Designing an antibody Fv against a phage head closure protein

The target is the phage head closure protein from Prevotellamassilia timonensis.

Target sequence: MRAGPMTIKLKLMQPVTTTNRYGEAHTSYKHVRTIWAEQVKMSGSRQEQVAEHFASYAALFRIRSAHPVREHWQVEQLGGYLYNVEAVEPNTRRGLLTLICSRANP

Starting VH and VL, each numbered sequentially: VH: QVQLQESGAEVMKPGASVKISCKATGYSFTSDNFEWVKQRPGHGLEWIGEINPEKGKPYYNEKFKGKATFTADTSSNTAYMQLSSLTSEDSAVYYCARIGNNPLYWGQGTTLTVSS VL: DIELTQSPATLSVTPGDSVSLSCRASQSILALLHWYQQKSHESPRLLIKYAKRLESGIPSRFSGSGSGTDFTLSINSVETEDFGMYFCQQLSGFLKTFGGGTKLEIK

Modelled complex:
């Protein structure tokens, strides 16, 4: 089920750092939960071109603020790409956050 | 490792055309867009536009439409910018870059001089 | 078009001073802003991505802050290698515009 304009699903992936027996740090990701999100479109004088252009490398997702996602997490869009969370912004509406994400390269 | 290597400096006459290349090494050519940036002394940095190398789709700053043309060749891992109908206002250093994703890299710059 | 205004245009300091460089956007760009250093005759070098994310290999004396319209690049205890030009760039609009730059020079 989706909540109003939140029409996509994101898997929240928490970074887990472990150290091997040689002292080397290793980061992996743990799936914490799957949430509903809204994909925010970028505005501009050529909104269609801006949206297509931006989607080639990044995404903006709006989520409810109660979810435990932070910078350095990953999110996976179901039916889409894996993203690194670069910044978490308070939304102008109370109770919402905007995730500023870059595509995680394969 | 990861490098963006641009073609060498060019000296051109007004009205000519020039093609600047940007060869990527050390990472996937199609993993991010190629950006093009102009720098003239006293004018700072201007974004010319970018190309999606996977789809071959360019996006231009309106100021440079008709001036710049982007292409990409996945077989040689090289992006190209052609500048047409050159004038003295086109004299600048031109950079290719990868700005929108990790890793972020800039080419070394290509100096273009347009003189009669 | 989103305009970026950098201030001051020139900042003269002695090595060891701490400084702050300002970049102001004409409308909200969230945290979609990068900071670059450019030394004479060199390509721009990324320092800070997405307003506050320090790029790998950049000294920790550099830091970024801000969101929305007001952004700051801070250099704690300027070193001689830090003198040069500093540019901000926004990624929010279609045009990835740059600020006019701040020249950091030795006093």
């Amino acid at each position: 089920m989706r909540a109003g304009p939140m029409t996509i699903k994101l898997k929240l992936m928490q970074p887990v750092t472990t150290t091997n027996r040689y002292g080397e740090a290793h980061t992996s990701y743990k799936h914490v939960r799957t949430i509903w999100a809204e994909q925010v479109k970028m505005s501009g004088s050529r909104q269609e071109q801006v949206a297509e252009h931006f989607a080639s490398y990044a995404a903006l997702f709006r989520i409810r603020s109660a979810h435990p996602v932070r910078e350095h997490w990953q999110v996976e869009q179901l039916g889409g790409y894996l993203y690194n969370v670069e910044a978490v912004e308070p939304n102008t509406r109370r109770g919402l956050l905007t995730l500023i994400c870059s595509r995680a390269n394969p | 490792q990861v490098q963006l290597q641009e073609s060498g400096a060019e000296v051109m006459k007004p009205g000519a055309s020039v093609k600047i290349s940007c060869k990527a090494t050390g990472y996937s050519f199609t993993s991010d867009n190629f950006e093009w940036v102009k720098q003239r002394p006293g004018h700072g940095l201007e974004w010319i536009g970018e190309i999606n190398p996977e789809k071959g789709k360019p996006y231009y700053n309106e100021k440079f439409k008709g001036k710049a043309t982007f292409t990409a060749d996945t077989s040689s891992n090289t992006a190209y910018m052609q500048l047409s109908s050159l004038t003295s206002e086109d004299s600048a250093v031109y950079y290719c870059a990868r700005i929108g994703n990790n890793p972020l890299y800039w080419g070394q710059g290509t100096t273009l001089t347009v003189s009669s | 078009d989103i305009e970026l205004t950098q201030s001051p245009a020139t900042l003269s300091v002695t090595p060891g001073d701490s400084v702050s460089l300002s970049c102001r956007a004409s409308q909200s760009i969230l945290a979609l802003l990068h900071w670059y250093q450019q030394k004479s005759h060199e390509s721009p070098r990324l320092l800070i991505k997405y307003a506050k994310r320090l790029e790998s290999g950049i000294p920790s004396r550099f830091s970024g802050s801000g969101s929305g319209t007001d952004f700051t690049l801070s250099i704690n205890s300027v070193e001689t290698e830090d003198f040069g030009m500093y540019f901000c760039q926004q990624l929010s609009g279609f045009l990835k515009t740059f600020g006019g730059g701040t020249k950091l020079e030795i006093k």

All structures and binding effects described here are computed predictions, not measurements.

1. What does arginine in place of VL Lys52, in CDR-L2, do? Prediction: The modelled interface is about as good as before. Lysine forms a salt bridge with target Glu71, whereas arginine pairs with target Glu89. Exchanging partners appears to bring no net benefit, and VH Lys57 also loses its salt bridge to target Glu52. The starting design remains the baseline.

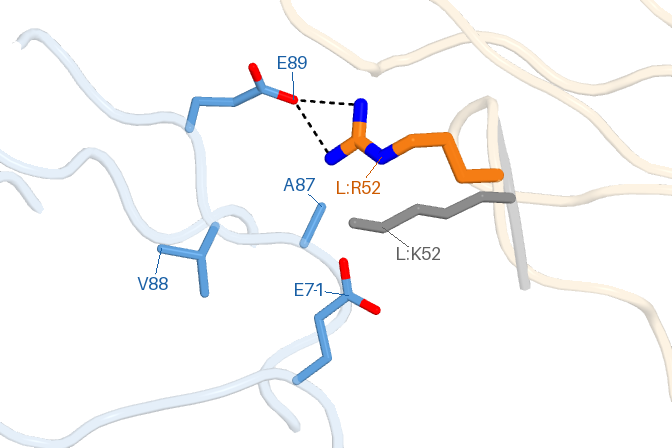
Arginine (orange) in place of VL Lys52 (gray), with target Glu71, Ala87, Val88 and Glu89 (blue). The close-ups each come from a single predicted structure, whose polar contacts are dashed; some don't hold up in repeat predictions, and the text doesn't count them.

2. What follows from asparagine in place of VL Leu91, in CDR-L3? Prediction: Predicted affinity increases, and this mutant becomes the baseline. Leucine only grazes target Phe54 and Tyr57, and asparagine only grazes target Met42, so direct contacts do not explain the gain. The effect may be indirect: VH Asn101 now packs against target Ser102 and VH Asn102 against target Glu86, although hydrogen bonds to target Ser56 and His72 disappear.

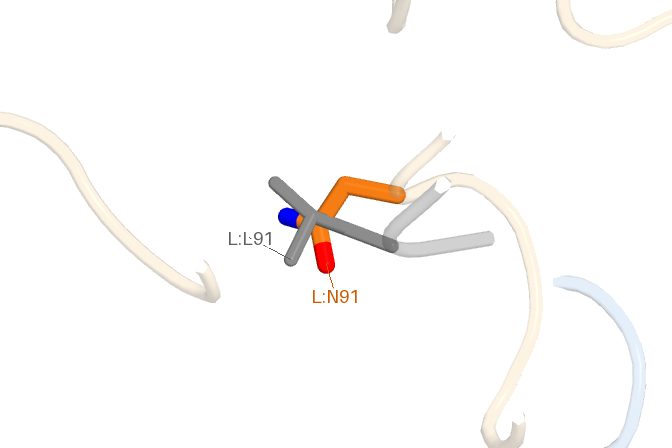
Close-up of asparagine in place of VL Leu91.

3. How does glutamate in place of VH Asn101, in CDR-H3, fare? Prediction: Predicted affinity decreases sharply. Asparagine hydrogen-bonds to the backbone of target Tyr57 and rests against that residue and target Ser102. The mutant cannot be placed reliably on the target. Glutamate is longer, negative and unable to donate a side-chain hydrogen bond, any of which could disrupt this fit.

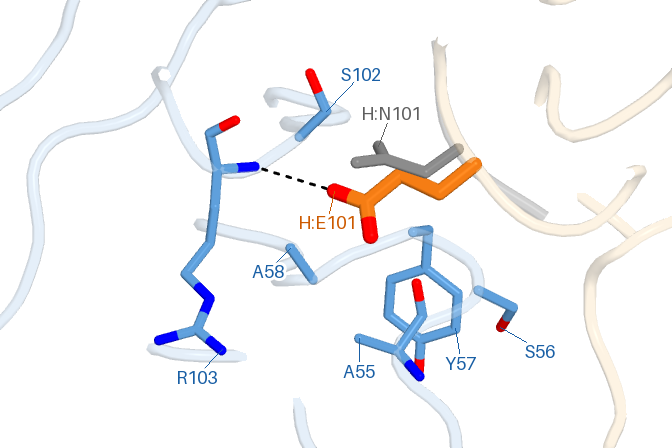
Glutamate in place of VH Asn101, with target Ala55, Ser56, Tyr57 and Ser102.

4. What happens with phenylalanine in place of VH Asn102, in CDR-H3, and alanine in place of VL Gly93, in CDR-L3? Prediction: The modelled interface deteriorates severely, leaving no dependable pose. In the baseline, Asn102 hydrogen-bonds to target Glu86, while Gly93 brushes target Ser43 and Phe54. A phenyl ring cannot supply that bond, and alanine restricts the backbone more than glycine does. Either mutation could be responsible.

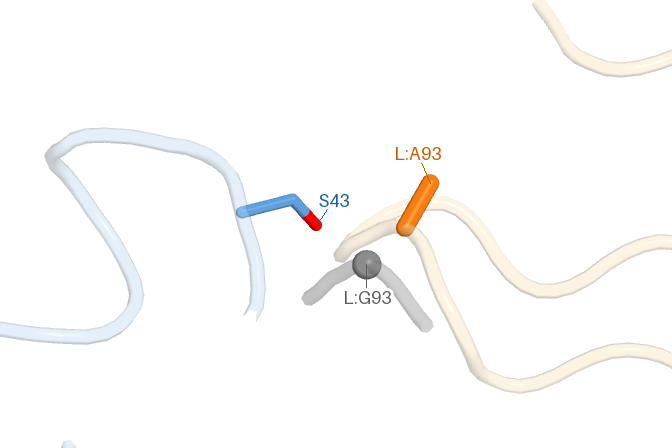
Alanine in place of VL Gly93, with target Ser43.

5. What is the effect of arginine in place of VL Phe94, in CDR-L3? Prediction: There is a large decrease in predicted affinity. Phenylalanine lies against target Phe54, and its backbone hydrogen-bonds to that of target Ser43. The mutant's contacts are too uncertain to describe, but a flexible, charged side chain probably substitutes poorly for aromatic packing.

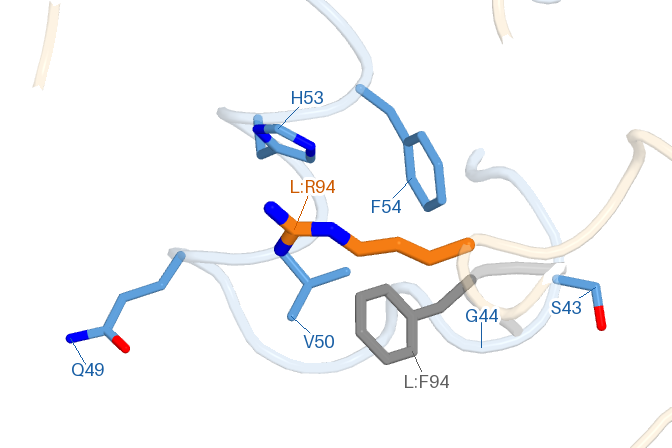
Arginine in place of VL Phe94, laid onto the baseline pose, with target Ser43, Val50, His53 and Phe54.

6. What about isoleucine in place of VL Asn91? Prediction: The modelled interface deteriorates, so asparagine stays. A faint contact with target Met42 gives way to an equally faint one with target Phe54. VH Asn102 loses its packing against target Glu86, though VL Arg53 regains a hydrogen bond to target His72. Since both leucine and isoleucine trail asparagine, the position seems to prefer a polar side chain.

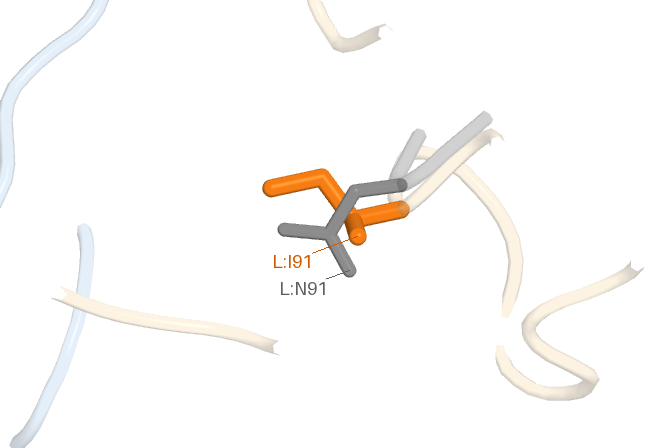
Close-up of isoleucine in place of VL Asn91.

7. What does leucine in place of VL Ala31, in CDR-L1, do? Prediction: Predicted affinity is essentially unchanged. Alanine packs against target Glu89, and leucine extends that contact to target Ala87 and Ile100. VH Glu50 gains a hydrogen bond to target Tyr57, but VL Ser67 loses its bond to target Glu89. Gains and losses may cancel, and the mutation is not kept.

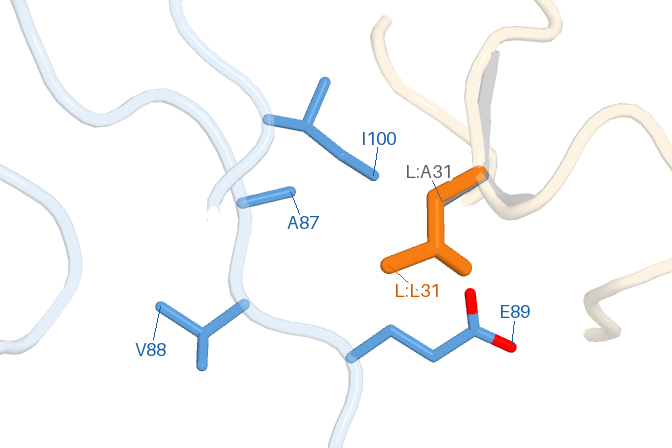
Leucine in place of VL Ala31, with target Ala87, Val88, Glu89 and Ile100.

8. How does tyrosine in place of VH Gly100, in CDR-H3, fare? Prediction: The modelled interface holds roughly level, and the baseline keeps glycine. Glycine scarcely reaches target Tyr57, whereas tyrosine packs against target Tyr57 and Ala58. This may come at its neighbours' expense, since VH Asn101 stops packing against target Tyr57 and VH Asn102 against target Glu86.

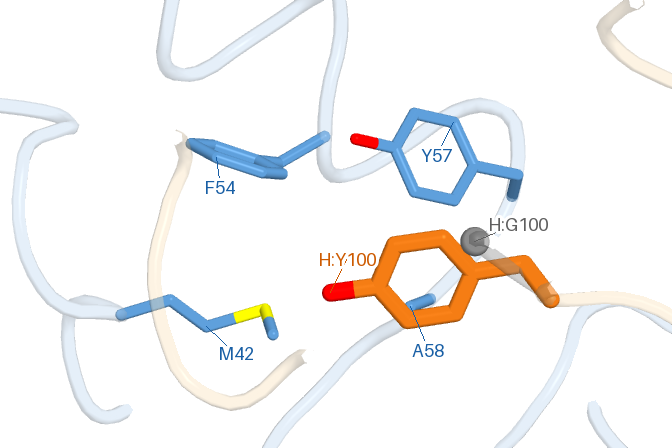
Tyrosine in place of VH Gly100, with target Met42, Phe54, Tyr57 and Ala58.

9. What follows from arginine in place of both VL Leu30, in CDR-L1, and VL Lys96, in CDR-L3? Prediction: Predicted affinity decreases steeply, and no trustworthy pose emerges. Leu30 sits against target Leu60, Glu89 and Ile100, while Lys96 only skims target Tyr57. Putting a charge on the largely hydrophobic patch under Leu30 is a plausible cause, but neither mutation is tested alone.

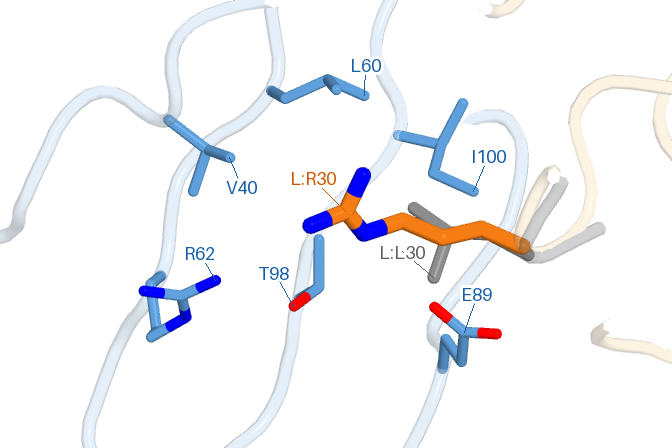
Arginine in place of VL Leu30, with target Leu60, Arg62, Glu89 and Ile100.

10. What happens with phenylalanine in place of VH Tyr59, in CDR-H2, and glutamate in place of VL Tyr50, in CDR-L2? Prediction: The modelled interface deteriorates greatly. Tyr59 rests on target His53, and Tyr50 on target Glu86 and Ile100; the mutant's placement is unresolved. Phenylalanine removes only a hydroxyl, whereas glutamate removes a ring and brings a like charge near target Glu86. The latter looks more disruptive, though the pair cannot establish that.

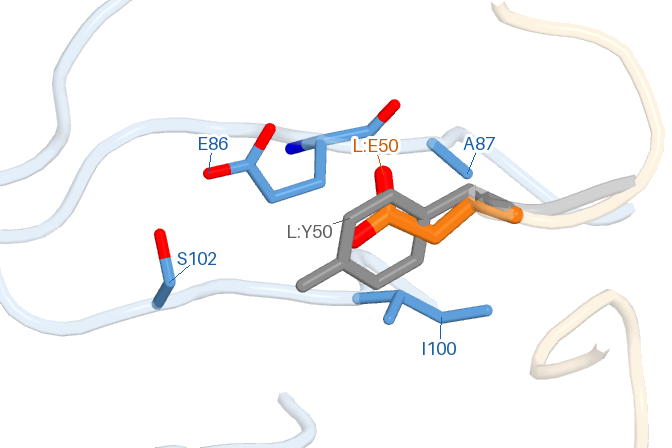
Glutamate in place of VL Tyr50, laid onto the baseline pose, with target Glu86, Ala87, Ile100 and Ser102.

11. What about asparagine in place of VH Asp32, in CDR-H1, with methionine in place of VL Tyr50? Prediction: Predicted affinity decreases greatly, with no reliable complex to inspect. Asp32 has only a glancing contact with target Tyr57, while Tyr50 lies across target Glu86 and Ile100. Methionine is hydrophobic but may not reproduce the ring's flat packing surface. A contribution from the VH mutation remains possible.

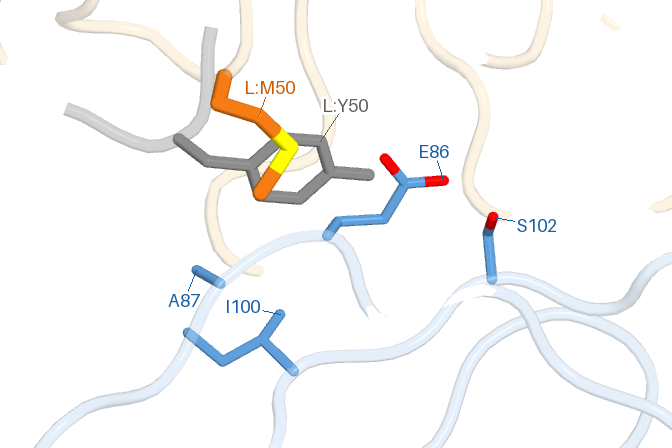
Methionine in place of VL Tyr50, with target Glu86, Ala87, Ile100 and Ser102.

12. What is the effect of isoleucine in place of VH Gly100 with tyrosine in place of VL Arg53, in CDR-L2? Prediction: The modelled interface deteriorates. Isoleucine merely brushes target His53, Tyr57 and Ala58, adding little over glycine. Tyrosine keeps arginine's packing against target Glu71, reaches target Ala87 and hydrogen-bonds to the backbone of target Val88, but the salt bridge and backbone hydrogen bond with target Glu86 are gone. That loss may matter most, although the mutations are not separated.

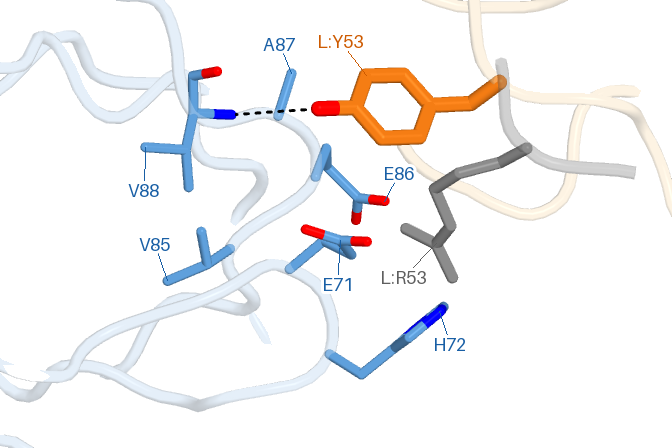
Tyrosine in place of VL Arg53, with target Glu71, Glu86, Ala87 and Val88.

13. How do threonine in place of VL Arg53 and glycine in place of VL Phe94 fare together? Prediction: A large decrease in predicted affinity results. Threonine hardly reaches target Glu86, arginine's salt-bridge partner. Glycine gives up phenylalanine's contacts with target Ser43 and Phe54 and just grazes target Val50. VH Asn102 also loses its hold on target Glu86. Shortening both side chains probably weakens separate parts of the interface, in unknown proportions.

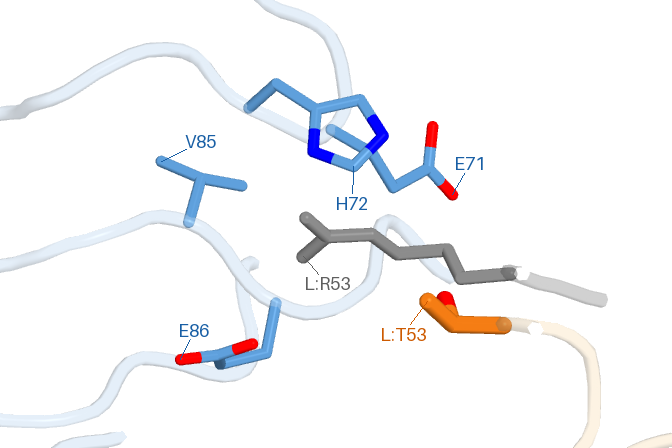
Threonine in place of VL Arg53, with target Glu71, His72, Val85 and Glu86.

14. What does arginine in place of VL Tyr50 do? Prediction: The modelled interface deteriorates severely. Tyrosine packs against target Glu86 and Ile100, and although arginine could in principle pair with that glutamate, the mutant finds no convincing pose. Alongside the paired mutants carrying glutamate or methionine here, this single mutation suggests that the ring's shape matters more than complementary charge.

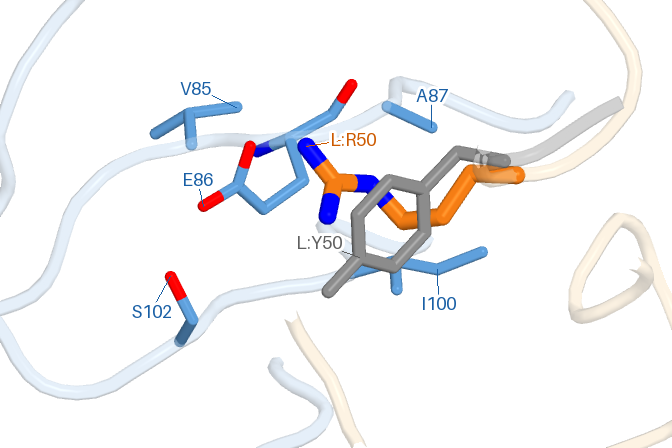
Arginine in place of VL Tyr50, laid onto the baseline pose, with target Glu86, Ala87, Ile100 and Ser102.

15. What follows from methionine in place of VH Asp32 with leucine in place of VL Ala31? Prediction: Predicted affinity decreases. The binder adopts a different pose, in which methionine lacks even aspartate's light contact with target Tyr57. Leucine meets target Ile100, whereas alanine meets target Glu89. Because leucine alone is about neutral, methionine or the combination is the likely cause, though the contacts do not show why.

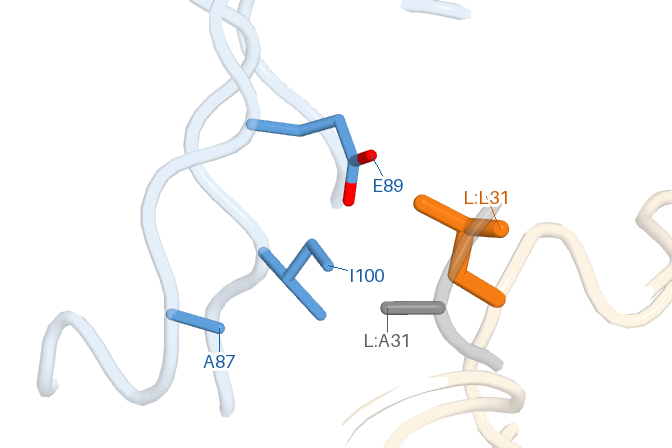
Leucine in place of VL Ala31, with target Ala87, Glu89 and Ile100.

16. What happens with tyrosine in place of VH Asn33, in CDR-H1, and alanine in place of VL Ser92, in CDR-L3? Prediction: The modelled interface improves, and both mutations enter the baseline. Tyrosine trades asparagine's hydrogen bond to target His53 for packing against target Ala55 and Ser56. Alanine trades serine's backbone hydrogen bond with target Ser43 for packing against hydrophobic target Met42. The pose shifts, and VH Glu50 and Asn101 lose some packing. A closer fit to these target loops may explain the gain, but neither mutation can be credited alone.

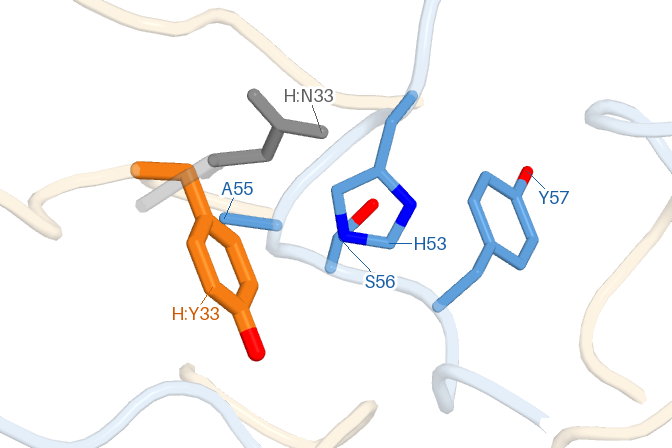
Tyrosine in place of VH Asn33, with target His53, Ala55, Ser56 and Tyr57.

The best design overall carries tyrosine in place of VH Asn33, asparagine in place of VL Leu91 and alanine in place of VL Ser92. Its predicted affinity is far higher than that of the start, and its interface is modelled with moderate confidence.

Final sequences: VH: QVQLQESGAEVMKPGASVKISCKATGYSFTSDYFEWVKQRPGHGLEWIGEINPEKGKPYYNEKFKGKATFTADTSSNTAYMQLSSLTSEDSAVYYCARIGNNPLYWGQGTTLTVSS VL: DIELTQSPATLSVTPGDSVSLSCRASQSILALLHWYQQKSHESPRLLIKYAKRLESGIPSRFSGSGSGTDFTLSINSVETEDFGMYFCQQNAGFLKTFGGGTKLEIK

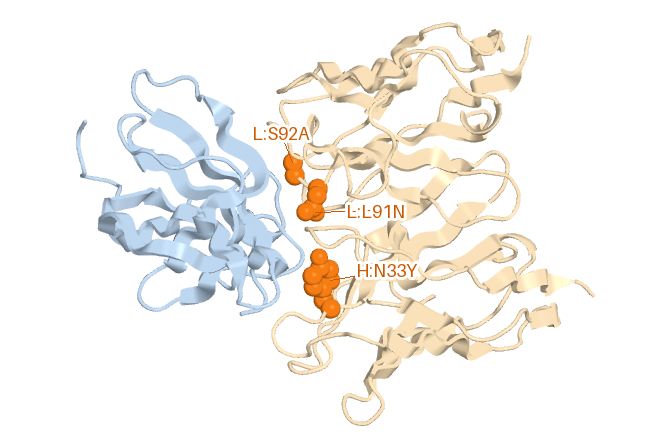
The whole final complex, with the target pale blue, the binder pale orange and side chains that differ from the start as orange spheres.

On the target strands around Glu86 and Ile100, the predictions favor hydrophobic packing bordered by polar partners. VL Leu30, Leu32 and the aromatic VL Tyr50 cover target Ile100, while positive VL Arg53 and the amide of VH Asn102 engage target Glu86.

Along the target loop from Phe54 to Ala58, they favor neutral amides at VH 101 and VL 91, both of which hydrogen-bond to its backbone in the final model. They also favor tyrosine at VH 33 together with a small alanine at VL 92, and an aromatic ring at VL 94, which ends up against target Arg46.

The predictions argue against glutamate at VH 101, arginine at VL 50 or 94, and branched hydrophobic residues at VL 91. Less certainly, because the evidence comes from paired mutations, they discourage replacing VL Leu30, VL Arg53, VH Asp32 or VH Asn102. Extra bulk at VL 31 or VH 100 adds contact without raising predicted affinity.